Tuning a minibinder against an SRPBCC family protein

The target is an SRPBCC family protein from Bacillaceae: MIRSKNVREIECYTFENEIEADIQLVFECLNDDEHVLKWNSLIIENISEVPKDEIKVGSTYISRQKFEKKVFEAKATYTKYTPPYKVAVETDTKEGISRTEYTLKEFDEGTILQVRVTLLPSNWYYKILTNLMKWSFKFIYDDQFKSFIDYVYDVQYERDVRG

The starting design is a 91-residue minibinder: RREERLERRLRRLRERREERREKLIAIVLYFVLLIALVSFLFGGDSDDDEAVSFLAYFFFDFALTIIASAMDTDERDKRREERLERRLRRQ

In silico complex, binder last:
């Protein structure tokens, strides 16, 4: 896709919360497919041709996602990859270019998770629709990431009991 | 203390489930209103029926997706709540 010079990004969602867990555990739960598939209700599977230890900026994967009983595939490209601190991916869709950035920061006995989602709309109609639907994005994503935090605590508990 | 952490998690989970129901109702009403507004503003002028149909379908489909996602998340939180209750009773 050729990028237009004058298109403005829309900030669709931001999230920040403290997690009472080690940064490596939080990153593992956020980035490893065996965990992602358990906490993220929209993703069916992620298909990568690159092993996890070979991921770098420019690596791609295919995400198969569920949207109201329909399955869609989206190709994601890593634009930032600095484990365990930062991961950013970009997805090219007909609505535009979607970018998601996760930032993890160590803080005392826990981790601060920051999430930022933007859309570079492909036309005026999608720009208007996205702005009308922003607070719905906040509901969905807040719910998913709070569920993610509970998932992190479940994994932590399991490792403390069994480890 | 582990029991205090479990109690905090359980309280937060119950609060989130109740808040989810309230927010879901508000979002459904919001999209019903949006569909009604689109139909009212554009349905009488017959400027471009394809644009009106696209918007109405888009809002309806998106609302259904929000409901499905929220229900799936609520079911997961319900099971998690039950697990936490069992853990507390064993203490």

All structures and outcomes here come from computation, with nothing measured at the bench.

Does R5L/R80I damage binding to the target? It does; predicted binding suffers. The binder's R5, on its first helix, only grazes target E20, but R80, on its second helix, lies against target D150 and forms a salt bridge with D154. The mutant cannot be placed reliably on the target, so there are no new contacts to inspect. Removing a positive charge beside two aspartates is a plausible cause, though the changes are not separated. The starting sequence remains the working design.

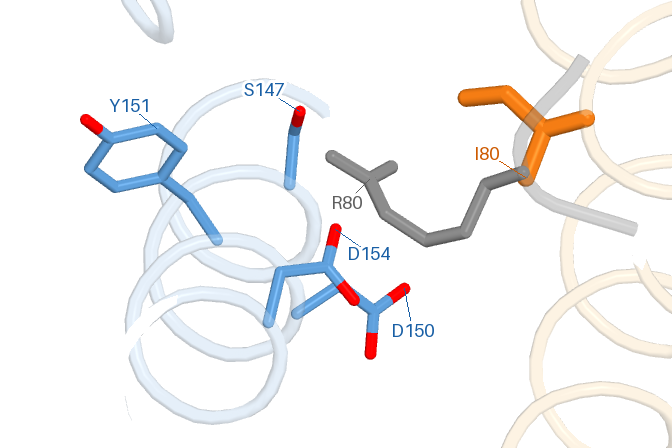
R80I near target S147, D150, Y151 and D154, with the old side chain in gray, the new one in orange and target residues in blue. Each close-up shows one of several predicted models, with close polar atoms joined by dashes; only those that persist from model to model count as bonds in the text.

Is the R87W mutant predicted to be the better binder? Yes, it is. Near the end of the binder's second helix, R87 rests against target Y157, whereas tryptophan also reaches D154 and E158. Its broad ring probably covers this stretch of target helix better than a slender arginine can. A few contacts disappear elsewhere, including a hydrogen bond from binder T73 to target Q144, but the balance is favorable and R87W enters the working design.

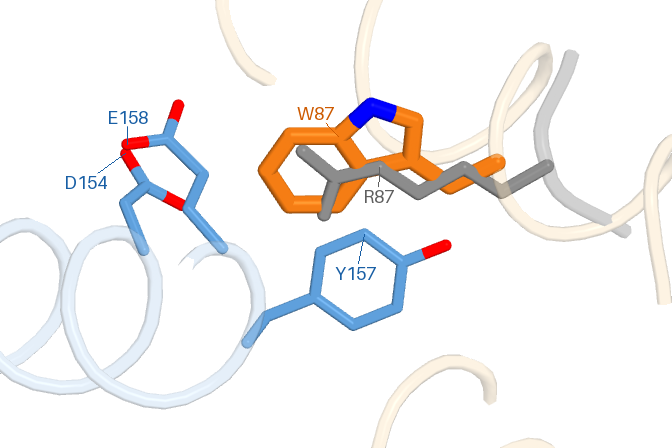
R87W beside target D154, Y157 and E158.

Does L13Y/I27L improve the fit with the target? No, modelled binding worsens. On the binder's first helix, L13 hardly reaches target D150, while tyrosine presses against it and donates a hydrogen bond. Leucine at 27 keeps the contacts with target W135 and F139 and adds S136. However, binder R80 loses both its contact with target D150 and its salt bridge to D154. The tyrosine may be crowding out a more valuable partner. Neither change is kept.

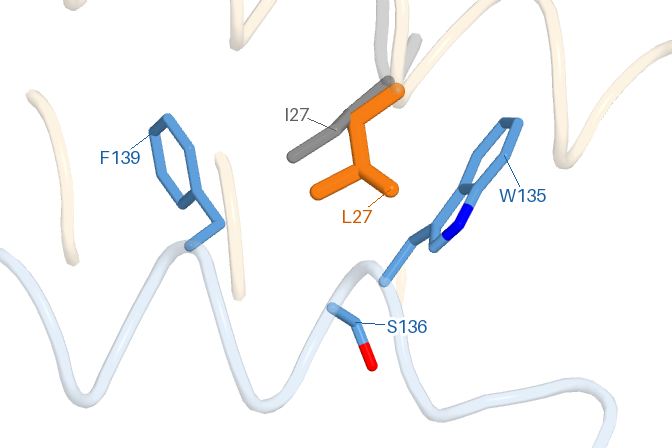
I27L, from the L13Y/I27L mutant, with target W135, S136 and F139.

What is the expected outcome of I27L/D72Y? Probably unchanged binding. Binder L27 again adds target S136 to its neighbors. On the second helix, binder D72 hydrogen bonds to target S41, and tyrosine simply leans on that serine instead. Since I27L appears here without a net cost, L13Y becomes the likelier cause of the previous setback, although neither is tested alone. The working design stays as it is.

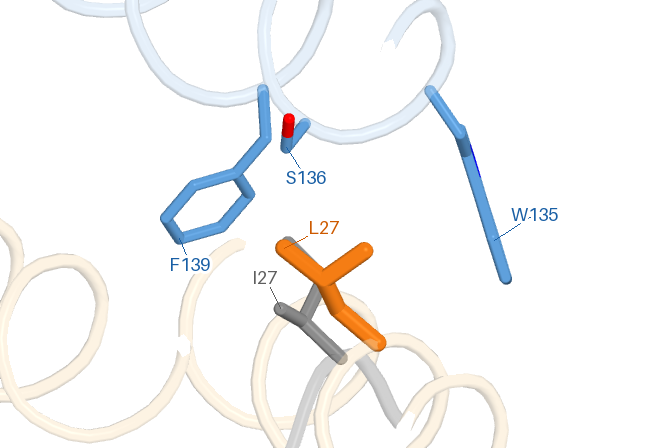
I27L, from the I27L/D72Y mutant, with target W135, S136 and F139.

Is binding diminished in the K23R mutant? No, it is predicted to be about the same. Lysine and arginine at this first-helix position both lie along target F139, and both put a positive charge near target K146. The swap seems to preserve the useful contact and the possible repulsion alike, and it is not adopted.

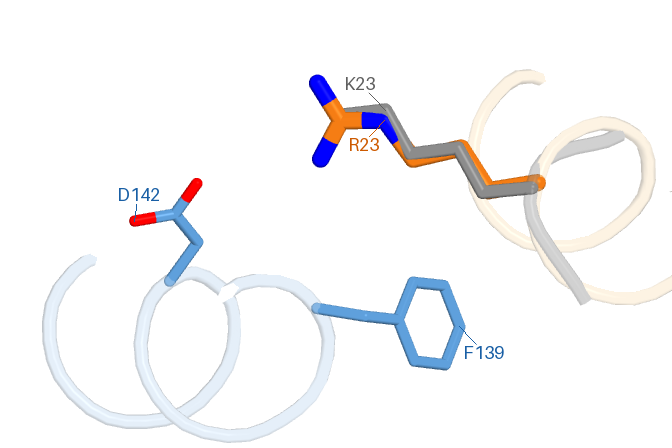
K23R next to target F139 and D142.

Does F31Y/S69I compromise binding? It doesn't; it strengthens it in the model. Binder F31, on the first helix, sits against target S136. Tyrosine keeps that contact, adds a hydrogen bond to the serine and also meets target M133. On the second helix, the small S69 only brushes target F67 and I140, while isoleucine settles against target L42. Both the added hydroxyl and the larger nonpolar side chain appear to suit their surroundings, so the credit cannot be divided. Both join the working design.

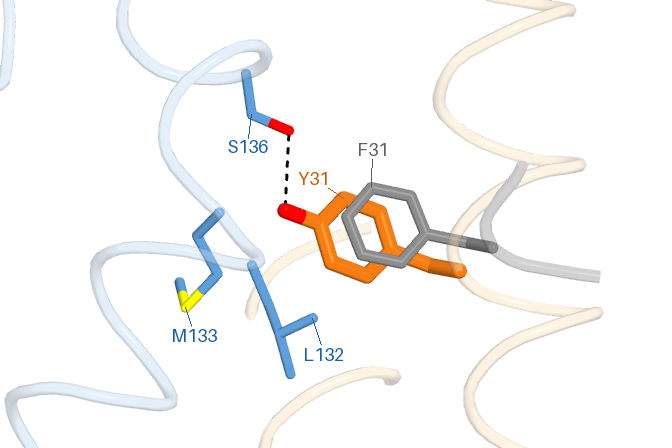
F31Y with target L132, M133 and S136.

Does R9L/I69M harm the interaction? It does; computed binding drops. Binder R9, early in the first helix, hydrogen bonds to the backbone of target D150, forms a salt bridge with D154 and lies against Y153. Leucine retains only the Y153 contact. Methionine at 69 touches more than isoleucine does, adding target I140 and Q144 to L42, but binder R20 and L24 slip away from target F139. Losing the arginine's polar bonds is a likely explanation, and the pair is discarded.

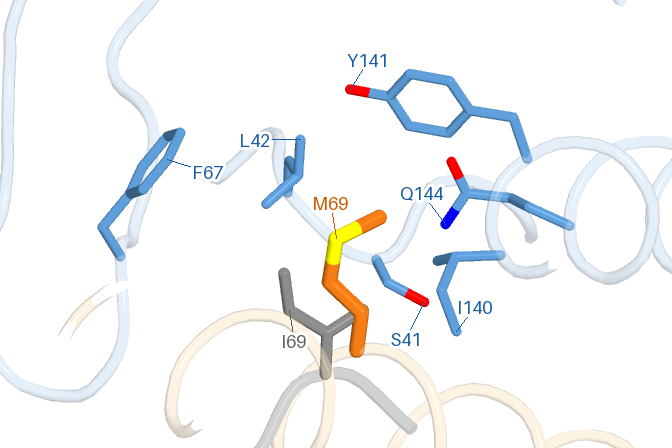
I69M among target residues including L42, F67, I140 and Q144.

Is T73L/R76K predicted to bind better than the working design? Yes, it comes out ahead. Both positions are on the binder's second helix. T73 hydrogen bonds to target S41 and Q144, and leucine trades those bonds for close contact with D143 and Q144. Lysine at 76 preserves the hydrogen bond to the backbone of target K38 but lets go of S41. Further away, binder R9 gains a salt bridge to target D150, so the benefit may partly reflect a resettling of the interface. Both changes are carried forward.

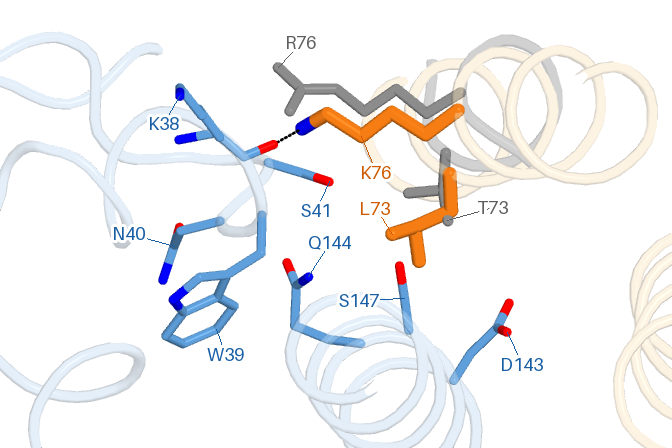
T73L and R76K with target residues including K38, S41, D143 and Q144.

Does R2E/D61S make the two surfaces more complementary? No, predicted binding is essentially unchanged. At the start of the binder's first helix, glutamate rests on target Y157 just as arginine does, suggesting that the sign of the charge matters little there. Position 61, on the second helix, has no lasting contact with the target as either aspartate or serine. The working design takes neither change.

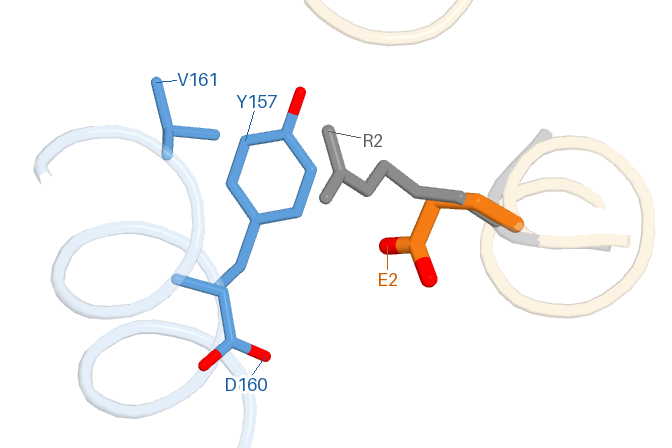
R2E near target Y157, D160 and V161.

What should we expect from Y30F/L64A? Probably much the same binding. Without its hydroxyl, binder residue 30 on the first helix loses hydrogen bonds to target W135 and the backbone of L132, but its ring stays against W135. On the second helix, L64 just skims target E68, while alanine sits against it. Binder L34 also picks up target L132, which may help offset the missing bonds. The mutant is set aside.

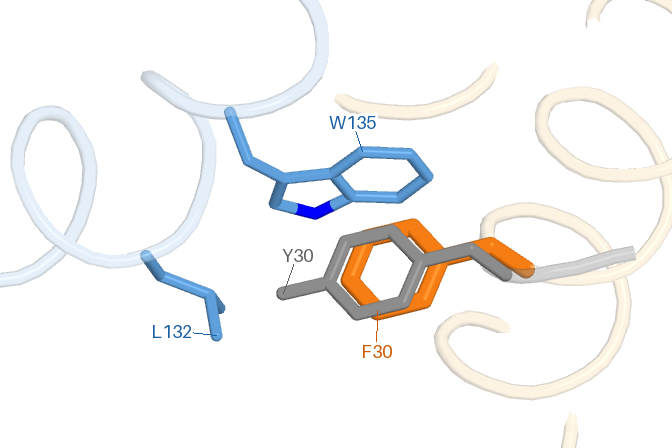
Y30F beside target L132 and W135.

Is binding weaker with E19K/R90E? No, it is predicted to hold steady. Binder positions 19 and 90, on the first and second helices respectively, make no persistent contact with the target before or after their charges are reversed. That probably explains the small effect, and the working design is unaltered.

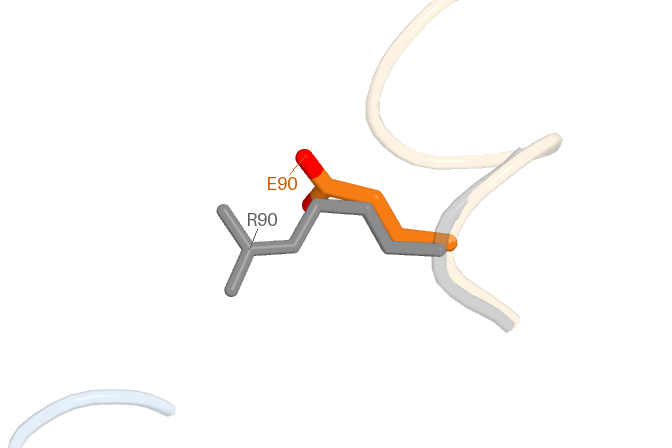
R90E, with no target residue close enough to be drawn.

Does D61E/M71E undermine binding? No, modelled binding is intact, though no better. Neither of these positions on the binder's second helix engages the target consistently, with the old side chains or the new. Even replacing a nonpolar methionine with a charge seems tolerable where it has no target partner. These changes are left out too.

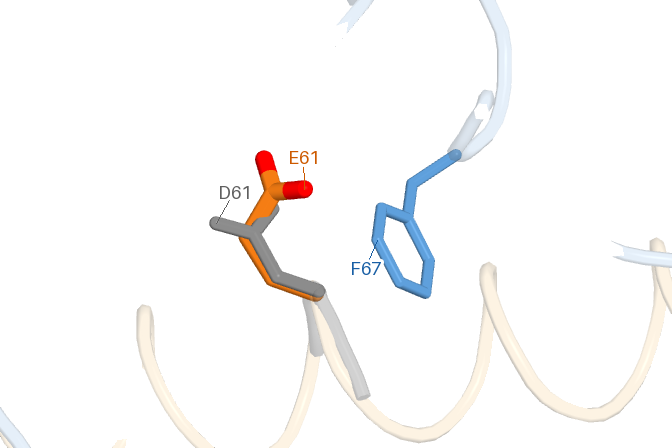
D61E with target F67 nearby.

Does R9K damage binding? It does; the prediction is for a weaker interaction. In the working design, binder R9 forms salt bridges with target D150 and D154, hydrogen bonds to the D150 backbone and lies against Y153. Lysine holds none of these steadily, and the contact between binder W87 and target E158 is among several lost elsewhere. This single change suggests that positive charge is not enough: the site seems to need arginine's flat, branched tip, which can bond in several directions at once. R9 stays.

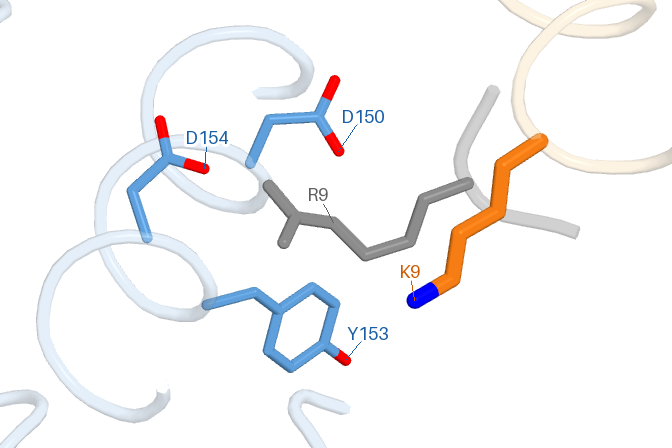
R9K with target D150, Y153 and D154.

Is R16P/Y31F predicted to be the stronger binder? No, it is predicted to be far worse. Binder R16 bridges target D143 and D150 and lies beside K146, while binder Y31 touches target M133 and hydrogen bonds to S136. No trustworthy bound arrangement emerges for the mutant. Proline is the main suspect, since it removes the salt bridges and tends to break a helix, whereas phenylalanine at 31 is tolerated in earlier designs. Both changes are rejected.

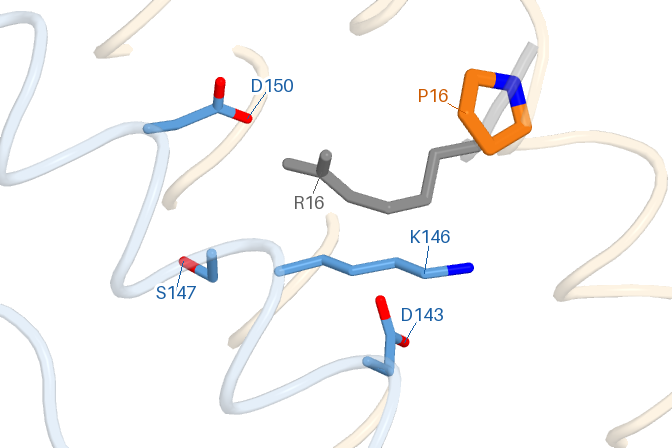
R16P, with the mutant laid onto the working design's pose, near target D143, K146, S147 and D150.

Does K76W/R80K improve complementarity at the interface? No, computed binding falls sharply. Tryptophan at binder position 76 spreads across target K38, W39, N40 and S41 but gives up the hydrogen bond to the K38 backbone, and binder D72 loses its hold on target S41. Lysine at 80 only grazes target D150 and D154, where arginine lies against both and forms a salt bridge with D154. The added bulk apparently cannot replace these polar links, though either change could dominate. Neither is retained.

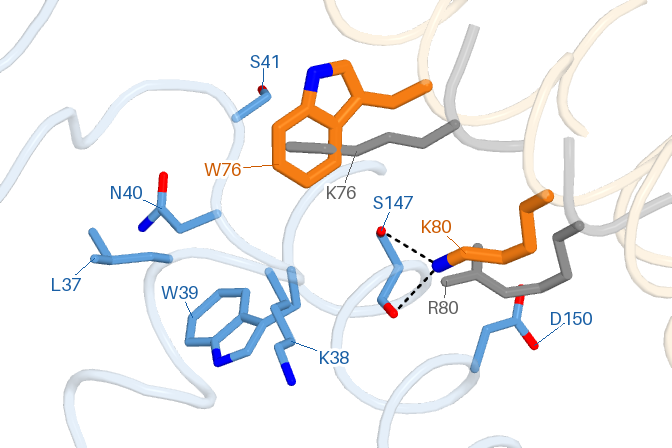
K76W and R80K with target residues including K38, W39, N40, S41 and D150.

What is the expected effect of F59N/R80Y? Probably diminished binding. Binder F59, on the second helix, nestles against target L129 and M133, and the smaller, polar asparagine finds no stable partner on that greasy patch. Tyrosine at 80 still touches target D150 and D154 but cannot form a salt bridge. Binder R9 also loses its bonds to those aspartates and pairs with target E20 instead. Any of these losses could contribute, and the mutant is dropped.

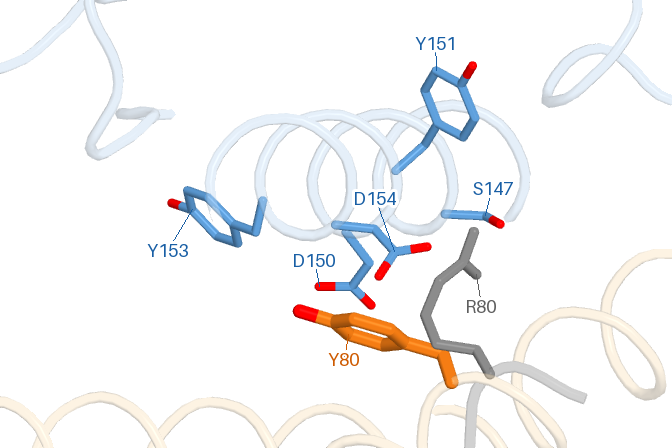
R80Y among target S147, D150, Y151, Y153 and D154.

The best design overall carries F31Y/S69I/T73L/R76K/R87W and is predicted to bind far better than the start, with a confidently modelled interface. Its sequence is: RREERLERRLRRLRERREERREKLIAIVLYYVLLIALVSFLFGGDSDDDEAVSFLAYFFFDFALTIIAIAMDLDEKDKRREERLERWLRRQ

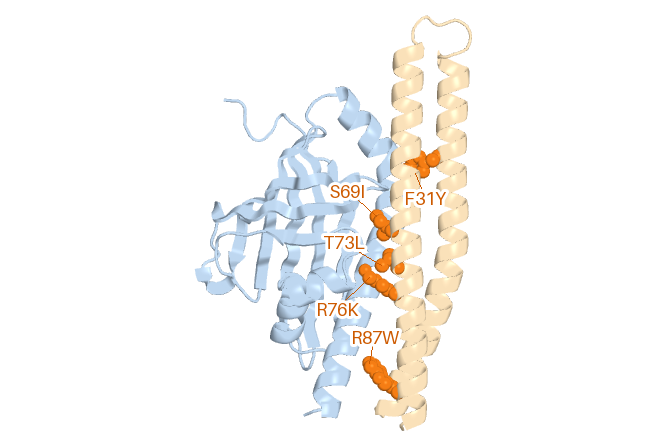
The whole final complex, with the target in pale blue, the binder in pale orange and the side chains that differ from the start as orange spheres.

The predictions favor a binder that meets the target's acidic row of D143, D150 and D154 with arginines, here at positions 9, 16, 20, 80 and 83. The evidence is cleanest for binder R9, where even lysine falls short. Every mutant replacing R16 or R80 also fares worse, although each carries a second change. Just beyond that row, tryptophan is favored at binder position 87, covering target D154, Y157 and E158.

The target's largely nonpolar stretch from L129 to I140 appears to want aromatic and aliphatic partners, supplied by binder I27, Y30, Y31, F58, F59 and F62. Tyrosine at 31, bonded to target S136, is favored together with isoleucine at 69 against target L42. Likewise, leucine at 73 beside target Q144 is favored together with lysine at 76, which bonds to the backbone of target K38.

The models argue against proline within the first helix, a small polar residue at binder position 59, and extra bulk that comes at the expense of salt bridges, though these lessons all come from paired changes. The swaps tried at binder positions 2, 19, 61, 71 and 90 make little predicted difference, so those sites look freer to vary while the arginines facing the aspartates and the nonpolar contacts are preserved.